Our target is a [ribosomal protein bS18]-alanine N-acetyltransferase from Actinomycetota, with this sequence: MMAQQVRPMRWWDIESVMAIEEPIFGATAWSAGQFWGELARANRVYVVIDDDEGVAAYAGVLIRPPTGDIQTIAVAPRARRRGMAAAMLDHLLAMAESAGCREVLLEVRADSDDAIALYQSHGFEVIARRSGYYGPGLDALIMRHGGSSREK

We start from this 65-residue minibinder: DEEYLRKKALELLSEFIKENPTIKVKRFKIGFVPDDELNTITIIVGVETEDGEAPLLVEEVPAQR

Backbone model:
């Protein structure tokens, strides 16, 4: 199995990222401008993984210690089941920890069973539910990684 | 106005070149990112340098409409 190399997202990757983003997220897809904006702002880490067809996966985290926030994570359908999402999650969690974060949060559709299972397998747990976050009847789960069982 | 936004983008690039005389620019691309809630437009110039760096030059302006 070829090594999966997580690398920084560059502005020239955005066109390839959009080709993955739009089919996966449809009406909730980010625009190219949103990715440009994320790359232009400090306190973010955006990464991609390439395969032999080009950009195959991407993810990003907002780092505001003591908390990080996974902004997006996606894998092209052709590249699924190769551990790419897991590799990017591990990388972003390490970056957030290195920057002083004690926890990482994310929002995920409550009906996205596969995504929830992935996050749970990486130490995320559900801590809240937001009614209608993505639209009527489309709830979000708030999930959290880190924050050992120690009390403040 | 597109003409105003493009002029501002080129001014960003020009200032970058002036302030970084030893950097060779390989290519660049200009983007405009509106924010209807803030009534602003963010002007972004993506630069690729000859040594493979990817700086982004950024200015936020009022949307003026």

The site on the target is rich in tryptophan. Its helices supply Trp11, Trp12 and Trp36, along with Gly33, Gly37, Leu39 and Ala40, while loops add Arg10 and Arg41. The binder faces it with three strands: the first carries Arg27, Lys29 and Val33, the second Ile44 and Glu48, and the third Leu56. Every structure and binding outcome I describe is computed, not measured.

We begin with Arg27Ile, on the binder's first strand, where the arginine lies against the target's Trp11 and Trp12. The predicted binding call is weakened relative to the starting design, which remains the current lead. The variant has no reliable placement on the target, so I can only suggest that a shorter, branched side chain cannot replace arginine's reach.

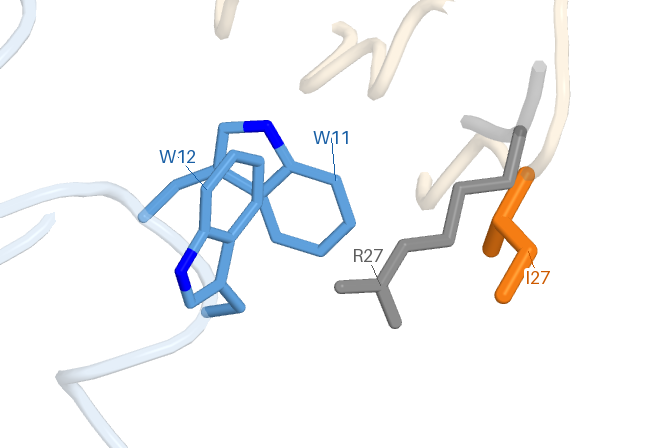
Arg27Ile beside target Trp11 and Trp12, with the old side chain in gray, the new one in orange and target residues in blue. Each close-up shows one of several predicted models, with close polar atoms joined by dashes; some don't hold up in repeat predictions, and the text doesn't count them.

On the second strand, Glu48Trp replaces a glutamate that rests on the target's Trp12. Think of this mutation as a predicted downgrade to binding. No convincing bound arrangement emerges. Aromatic rings often stack well together, but this position may lack room for another.

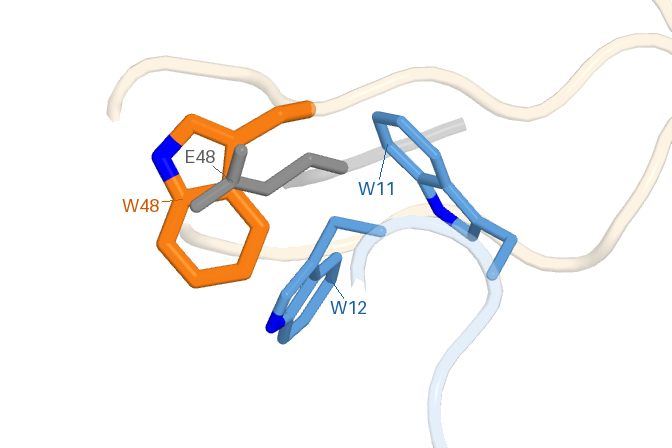
Glu48Trp, shown with the target's Trp11 and Trp12.

Val33Ile adds one carbon to a first-strand residue that touches the target's Gly33 and Trp36. According to the prediction, it makes the binder about as good as before at holding the target, and we keep valine. Isoleucine meets the same partners, as suits a conservative swap. Elsewhere, the salt bridge between binder Lys29 and target Glu15 disappears at no apparent net cost.

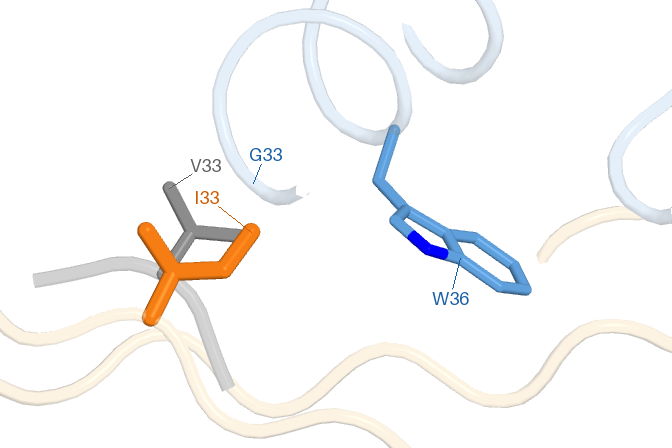
Val33Ile, shown with the target's Gly33 and Trp36.

Lys29Glu reverses the charge of that lysine, which lies across the target's Trp11 and Trp36 as well as pairing with Glu15. With this variant, binding is expected to increase, and it becomes the current lead. Glutamate keeps both tryptophan contacts but puts a negative charge near Glu15. Trading attraction for repulsion would normally hurt, so the contacts don't explain the gain.

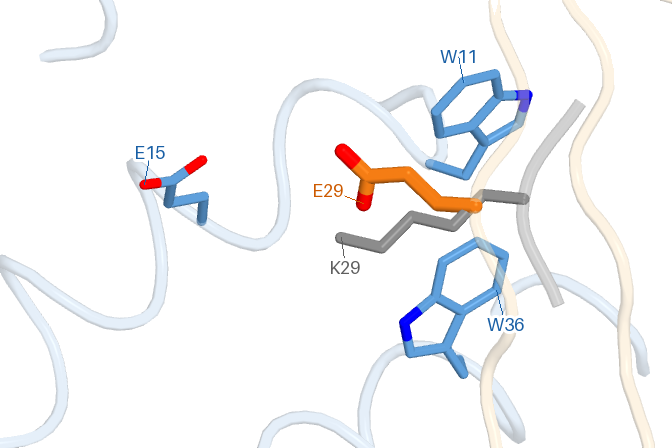
Lys29Glu among the target's Trp11, Glu15 and Trp36.

Further along the first strand, Gly31Ala changes a glycine that only grazes the target's Trp36. I'd call it a predicted winner for binding, and we carry it forward alongside Glu29. The new methyl group sits against Trp36, probably filling a small gap. Alanine also restricts the backbone more than glycine does, which may steady the strand.

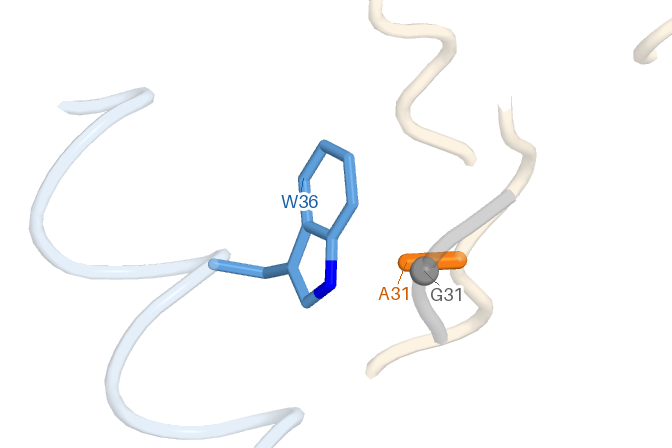
Gly31Ala next to the target's Trp36.

Glu48Arg reverses the charge of the binder residue resting on target Trp12. The computed verdict is neutral, so glutamate stays. Arginine reaches both Trp11 and Trp12, a reminder that an added contact need not bring an advantage.

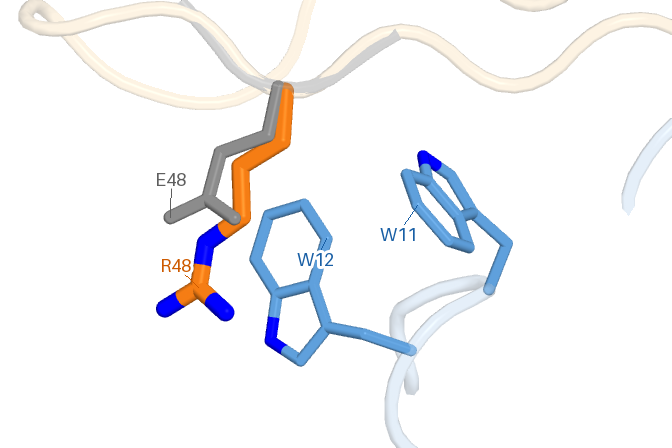
Glu48Arg, shown with the target's Trp11 and Trp12.

Now take Val33Trp. In the current lead, this valine contacts just Gly33 of the target. The modelled call is weakened binding. Tryptophan spreads over the target's Gly33, Gln34 and Gly37, covering more of the helix. Since isoleucine is tolerated, I infer that the position prefers a modest, branched side chain, the kind that also suits a strand.

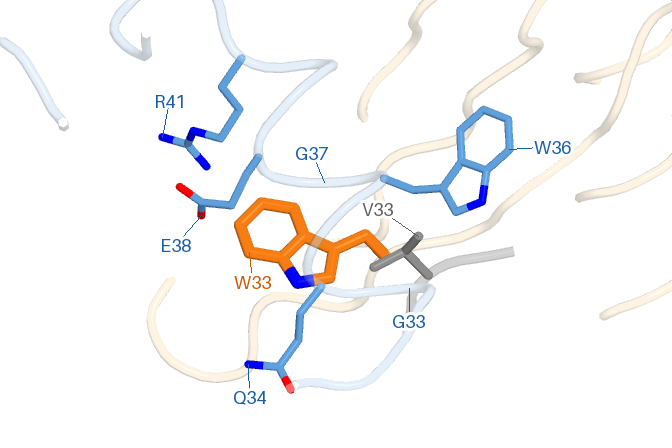
Val33Trp with the target's Gly33, Gln34, Trp36, Gly37, Glu38 and Arg41.

On the third strand, Leu56Ala shortens a leucine nestled among the target's Trp11, Leu39 and Ala40. Think of it as a downgrade to expected binding. Alanine reaches only Ala40. Nearby, binder Glu53 leaves the target's Arg10, Trp11 and Trp12, while binder Val47 gains a backbone hydrogen bond to Trp11 and binder Ala54 meets Trp12. Those gains apparently cannot make up for the lost hydrophobic packing.

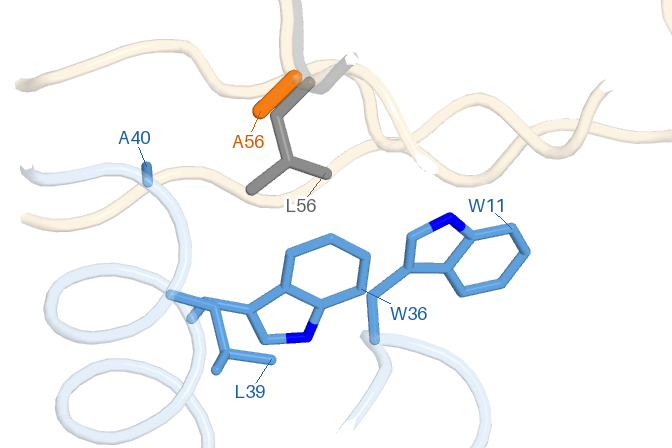
Leu56Ala with the target's Trp11, Trp36, Leu39 and Ala40.

Gly46Leu puts a side chain on the second strand, where glycine makes only glancing contact with the target's Trp11 and Trp36. According to the prediction, this makes the binder far worse at holding the target. The variant finds no dependable docking position. The likely reason is that glycine leaves space for the tryptophans to approach the sheet, and leucine takes it away.

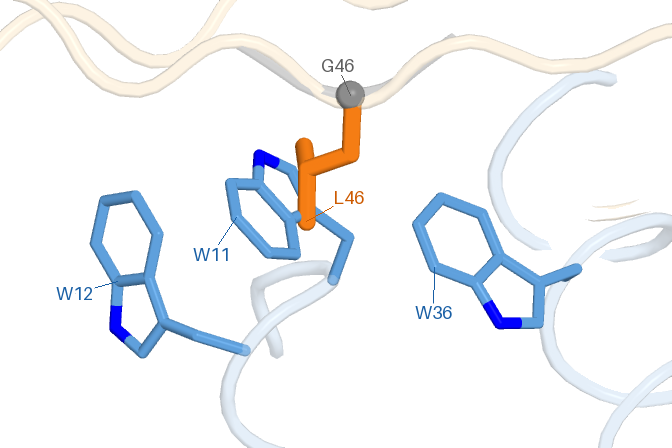
The Gly46Leu variant laid onto the earlier design's pose, with target Trp11, Trp12 and Trp36.

Arg27Val revisits the first-strand arginine, which now leans on target Trp11 alone. Binding is expected to decrease relative to the current lead. Valine hardly reaches the ring. Together with the isoleucine result, this suggests that length matters here more than simple hydrophobicity.

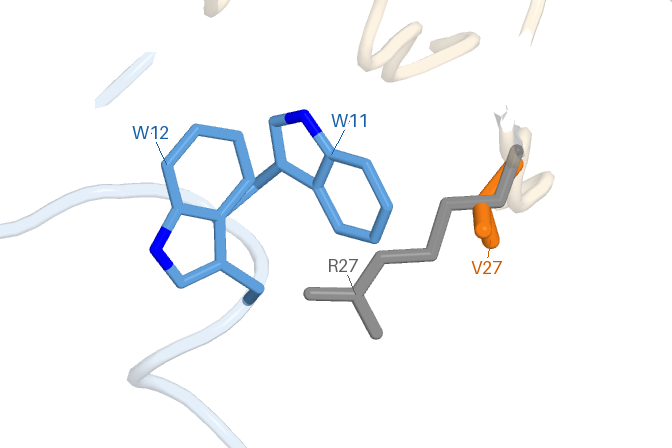
Arg27Val beside the target's Trp11 and Trp12.

Arg65Gln removes a positive charge from the binder's C-terminal residue, in a loop with no lasting target contact. I'd call this a winner for predicted binding, and it joins Glu29 and Ala31 in the current lead. Glutamine makes no lasting contact either, but the interface shifts. Binder Val47 forms a backbone hydrogen bond to target Trp11, binder Ala54 settles on target Arg10 and Trp12, and binder Glu53 leaves all three. That shift may account for the gain, though how the mutation brings it about is unclear.

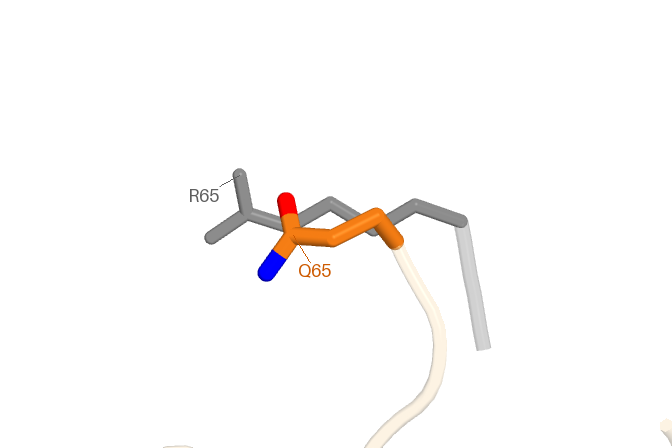
Arg65Gln, with no target residue close enough to be drawn.

Glu29Lys restores the original lysine where glutamate lies against the target's Trp11 and Trp36. The computed verdict is a loss, so we keep glutamate. Lysine touches both rings, but the binder's Val47 hydrogen bond and Ala54 contacts vanish, and its Glu53 returns to target Arg10 and Trp12. Glutamate is thus preferred in two backgrounds, perhaps through overall charge or the way the binder sits.

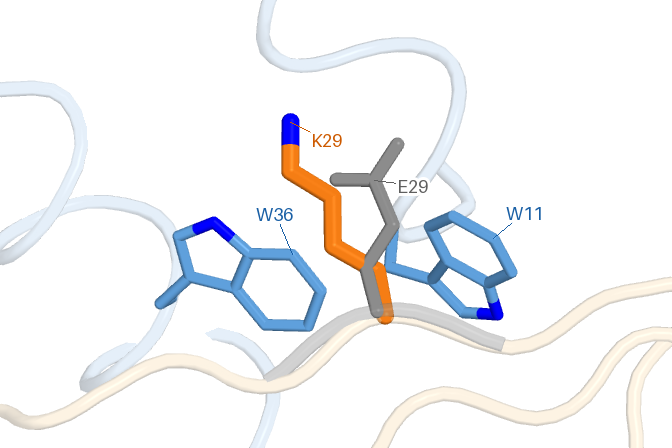
Glu29Lys beside the target's Trp11 and Trp36.

Glu48Arg comes up again, now with Gln65 present, and the glutamate it replaces still rests on target Trp12. This time the predicted call is weakened binding. Arginine again spans Trp11 and Trp12, and binder Glu53 gains contact and a salt bridge with target Arg10, but the binder's Val47 hydrogen bond and Ala54 contacts are lost. The earlier lead does not have those to lose, which may be why the same mutation is neutral there.

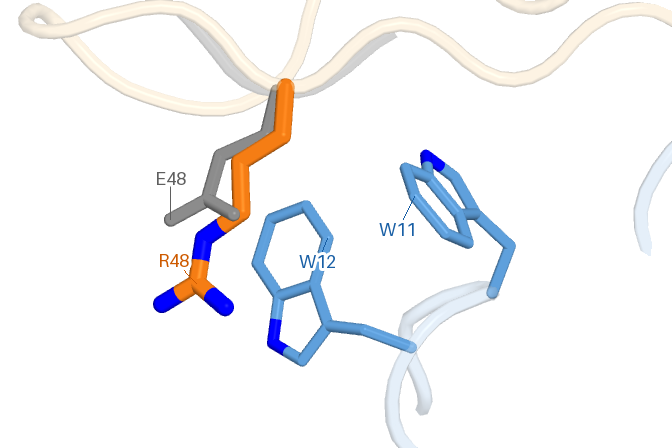
Glu48Arg next to the target's Trp11 and Trp12.

Ala54Gln lengthens the binder loop residue tucked against the target's Arg10 and Trp12. Think of this as a large downgrade to modelled binding. Glutamine keeps both contacts and even adds a hydrogen bond to the backbone of target Trp11, so the contacts alone don't explain the drop. Crowding, or the cost of stripping water from an amide, may outweigh the new bond.

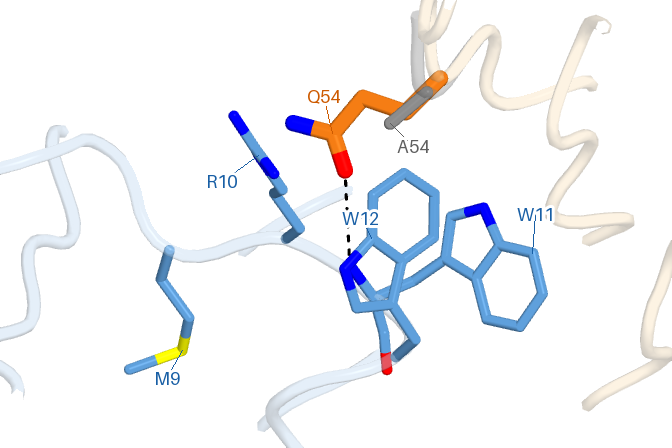
Ala54Gln with the target's Met9, Arg10, Trp11 and Trp12.

Gly46Leu is now made in the lead carrying Gln65, where the glycine still just brushes the target's Trp11 and Trp36. According to the prediction, the binder becomes much worse at holding the target. Once more there is no trustworthy bound structure, which strengthens the inference that this space must stay open.

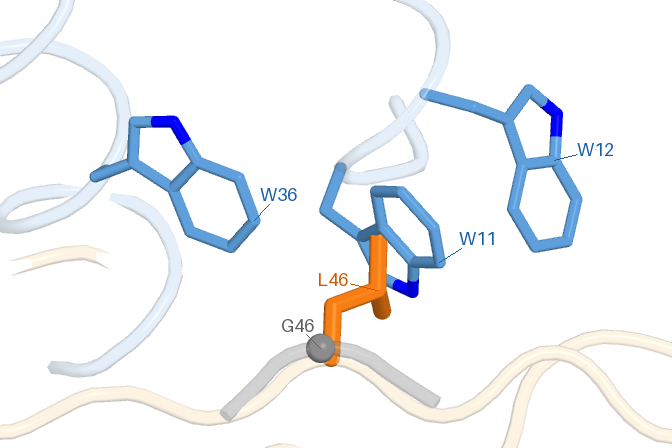
The Gly46Leu variant superimposed on the earlier design's pose, beside target Trp11, Trp12 and Trp36.

Back in the binder's loop, Ala54His puts a ring where the methyl group meets target Arg10 and Trp12. With this variant, binding is expected to fall below that of the current lead. Histidine retains both partners, and binder Arg27 picks up a contact with Trp12. The penalty is milder than for glutamine, but both results suggest that a larger, more polar residue fits poorly here.

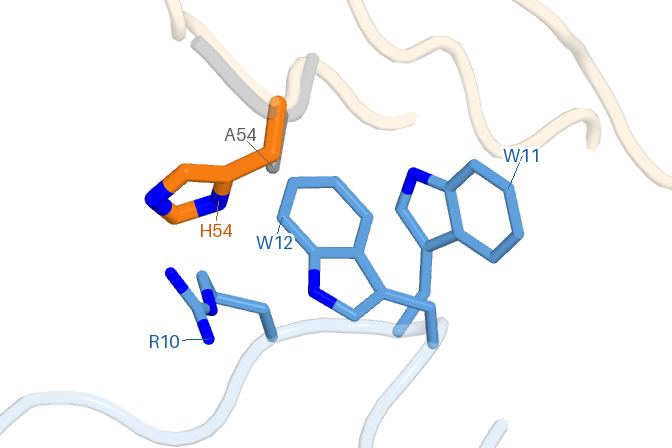
Ala54His with the target's Arg10, Trp11 and Trp12.

Glu48Phe swaps the second-strand glutamate beside target Trp12 for a nonpolar ring. I'd call it a heavy loser for predicted binding. Phenylalanine still touches Trp12, while binder Ala54 loses target Arg10. As with tryptophan at this position, a rigid, bulky ring may disturb the fit, and losing the negative charge may also matter.

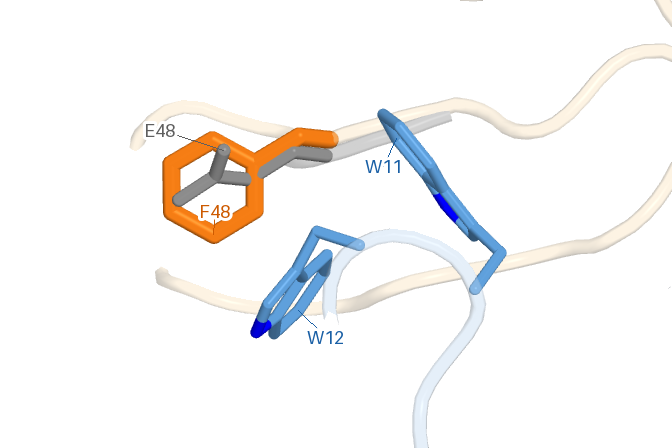
Glu48Phe beside the target's Trp11 and Trp12.

Phe28His changes a first-strand residue that has only marginal contact with target Trp11. The computed verdict is neutral, and phenylalanine stays. Histidine is just as peripheral, probably because side chains alternate along a strand and this one points away from the binding face.

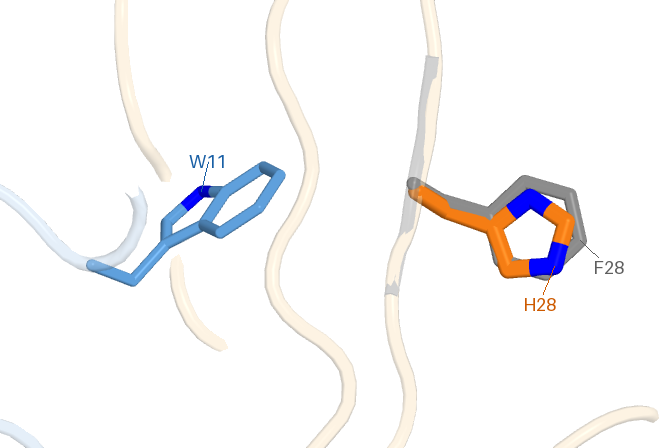
Phe28His, shown with the target's Trp11.

The best design overall is therefore Lys29Glu/Gly31Ala/Arg65Gln, which has a confidently modelled interface and is predicted to bind far better than the starting design. Here is its sequence: DEEYLRKKALELLSEFIKENPTIKVKRFEIAFVPDDELNTITIIVGVETEDGEAPLLVEEVPAQQ

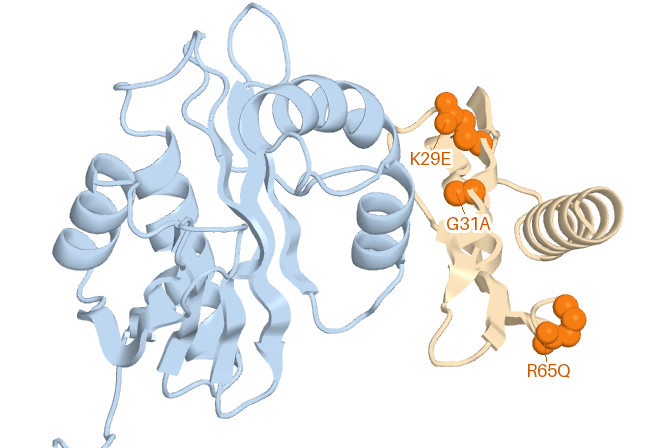
The whole final complex, with the target in pale blue, the binder in pale orange and the side chains of Lys29Glu/Gly31Ala/Arg65Gln as orange spheres.

So what does this target want? The predictions favor a sheet that fits closely around its Trp11, Trp12 and Trp36. On the binder, Leu56 provides a substantial hydrophobic side chain against target Trp11, Trp36, Leu39 and Ala40. Binder Ile44, which is never varied, covers Trp36 and Ala40, and the backbone of binder Val47 hydrogen-bonds to Trp11. Around these, the predictions favor small binder residues: glycine at 46, alanine at 31 and 54, and valine or isoleucine at 33.

They also favor charged binder side chains alongside the rings, with arginine at 27 and glutamate at 29 and 48, and they prefer glutamine to arginine at the distant position 65. The changes they advise against are shortening Arg27 or Leu56, restoring lysine at 29, placing aromatic rings at 33 or 48 or arginine at 48, and, above all, enlarging Gly46 or Ala54. On this surface, an extra contact, hydrogen bond or salt bridge is no guarantee of better predicted binding, and leaving the tryptophans enough room appears to matter more.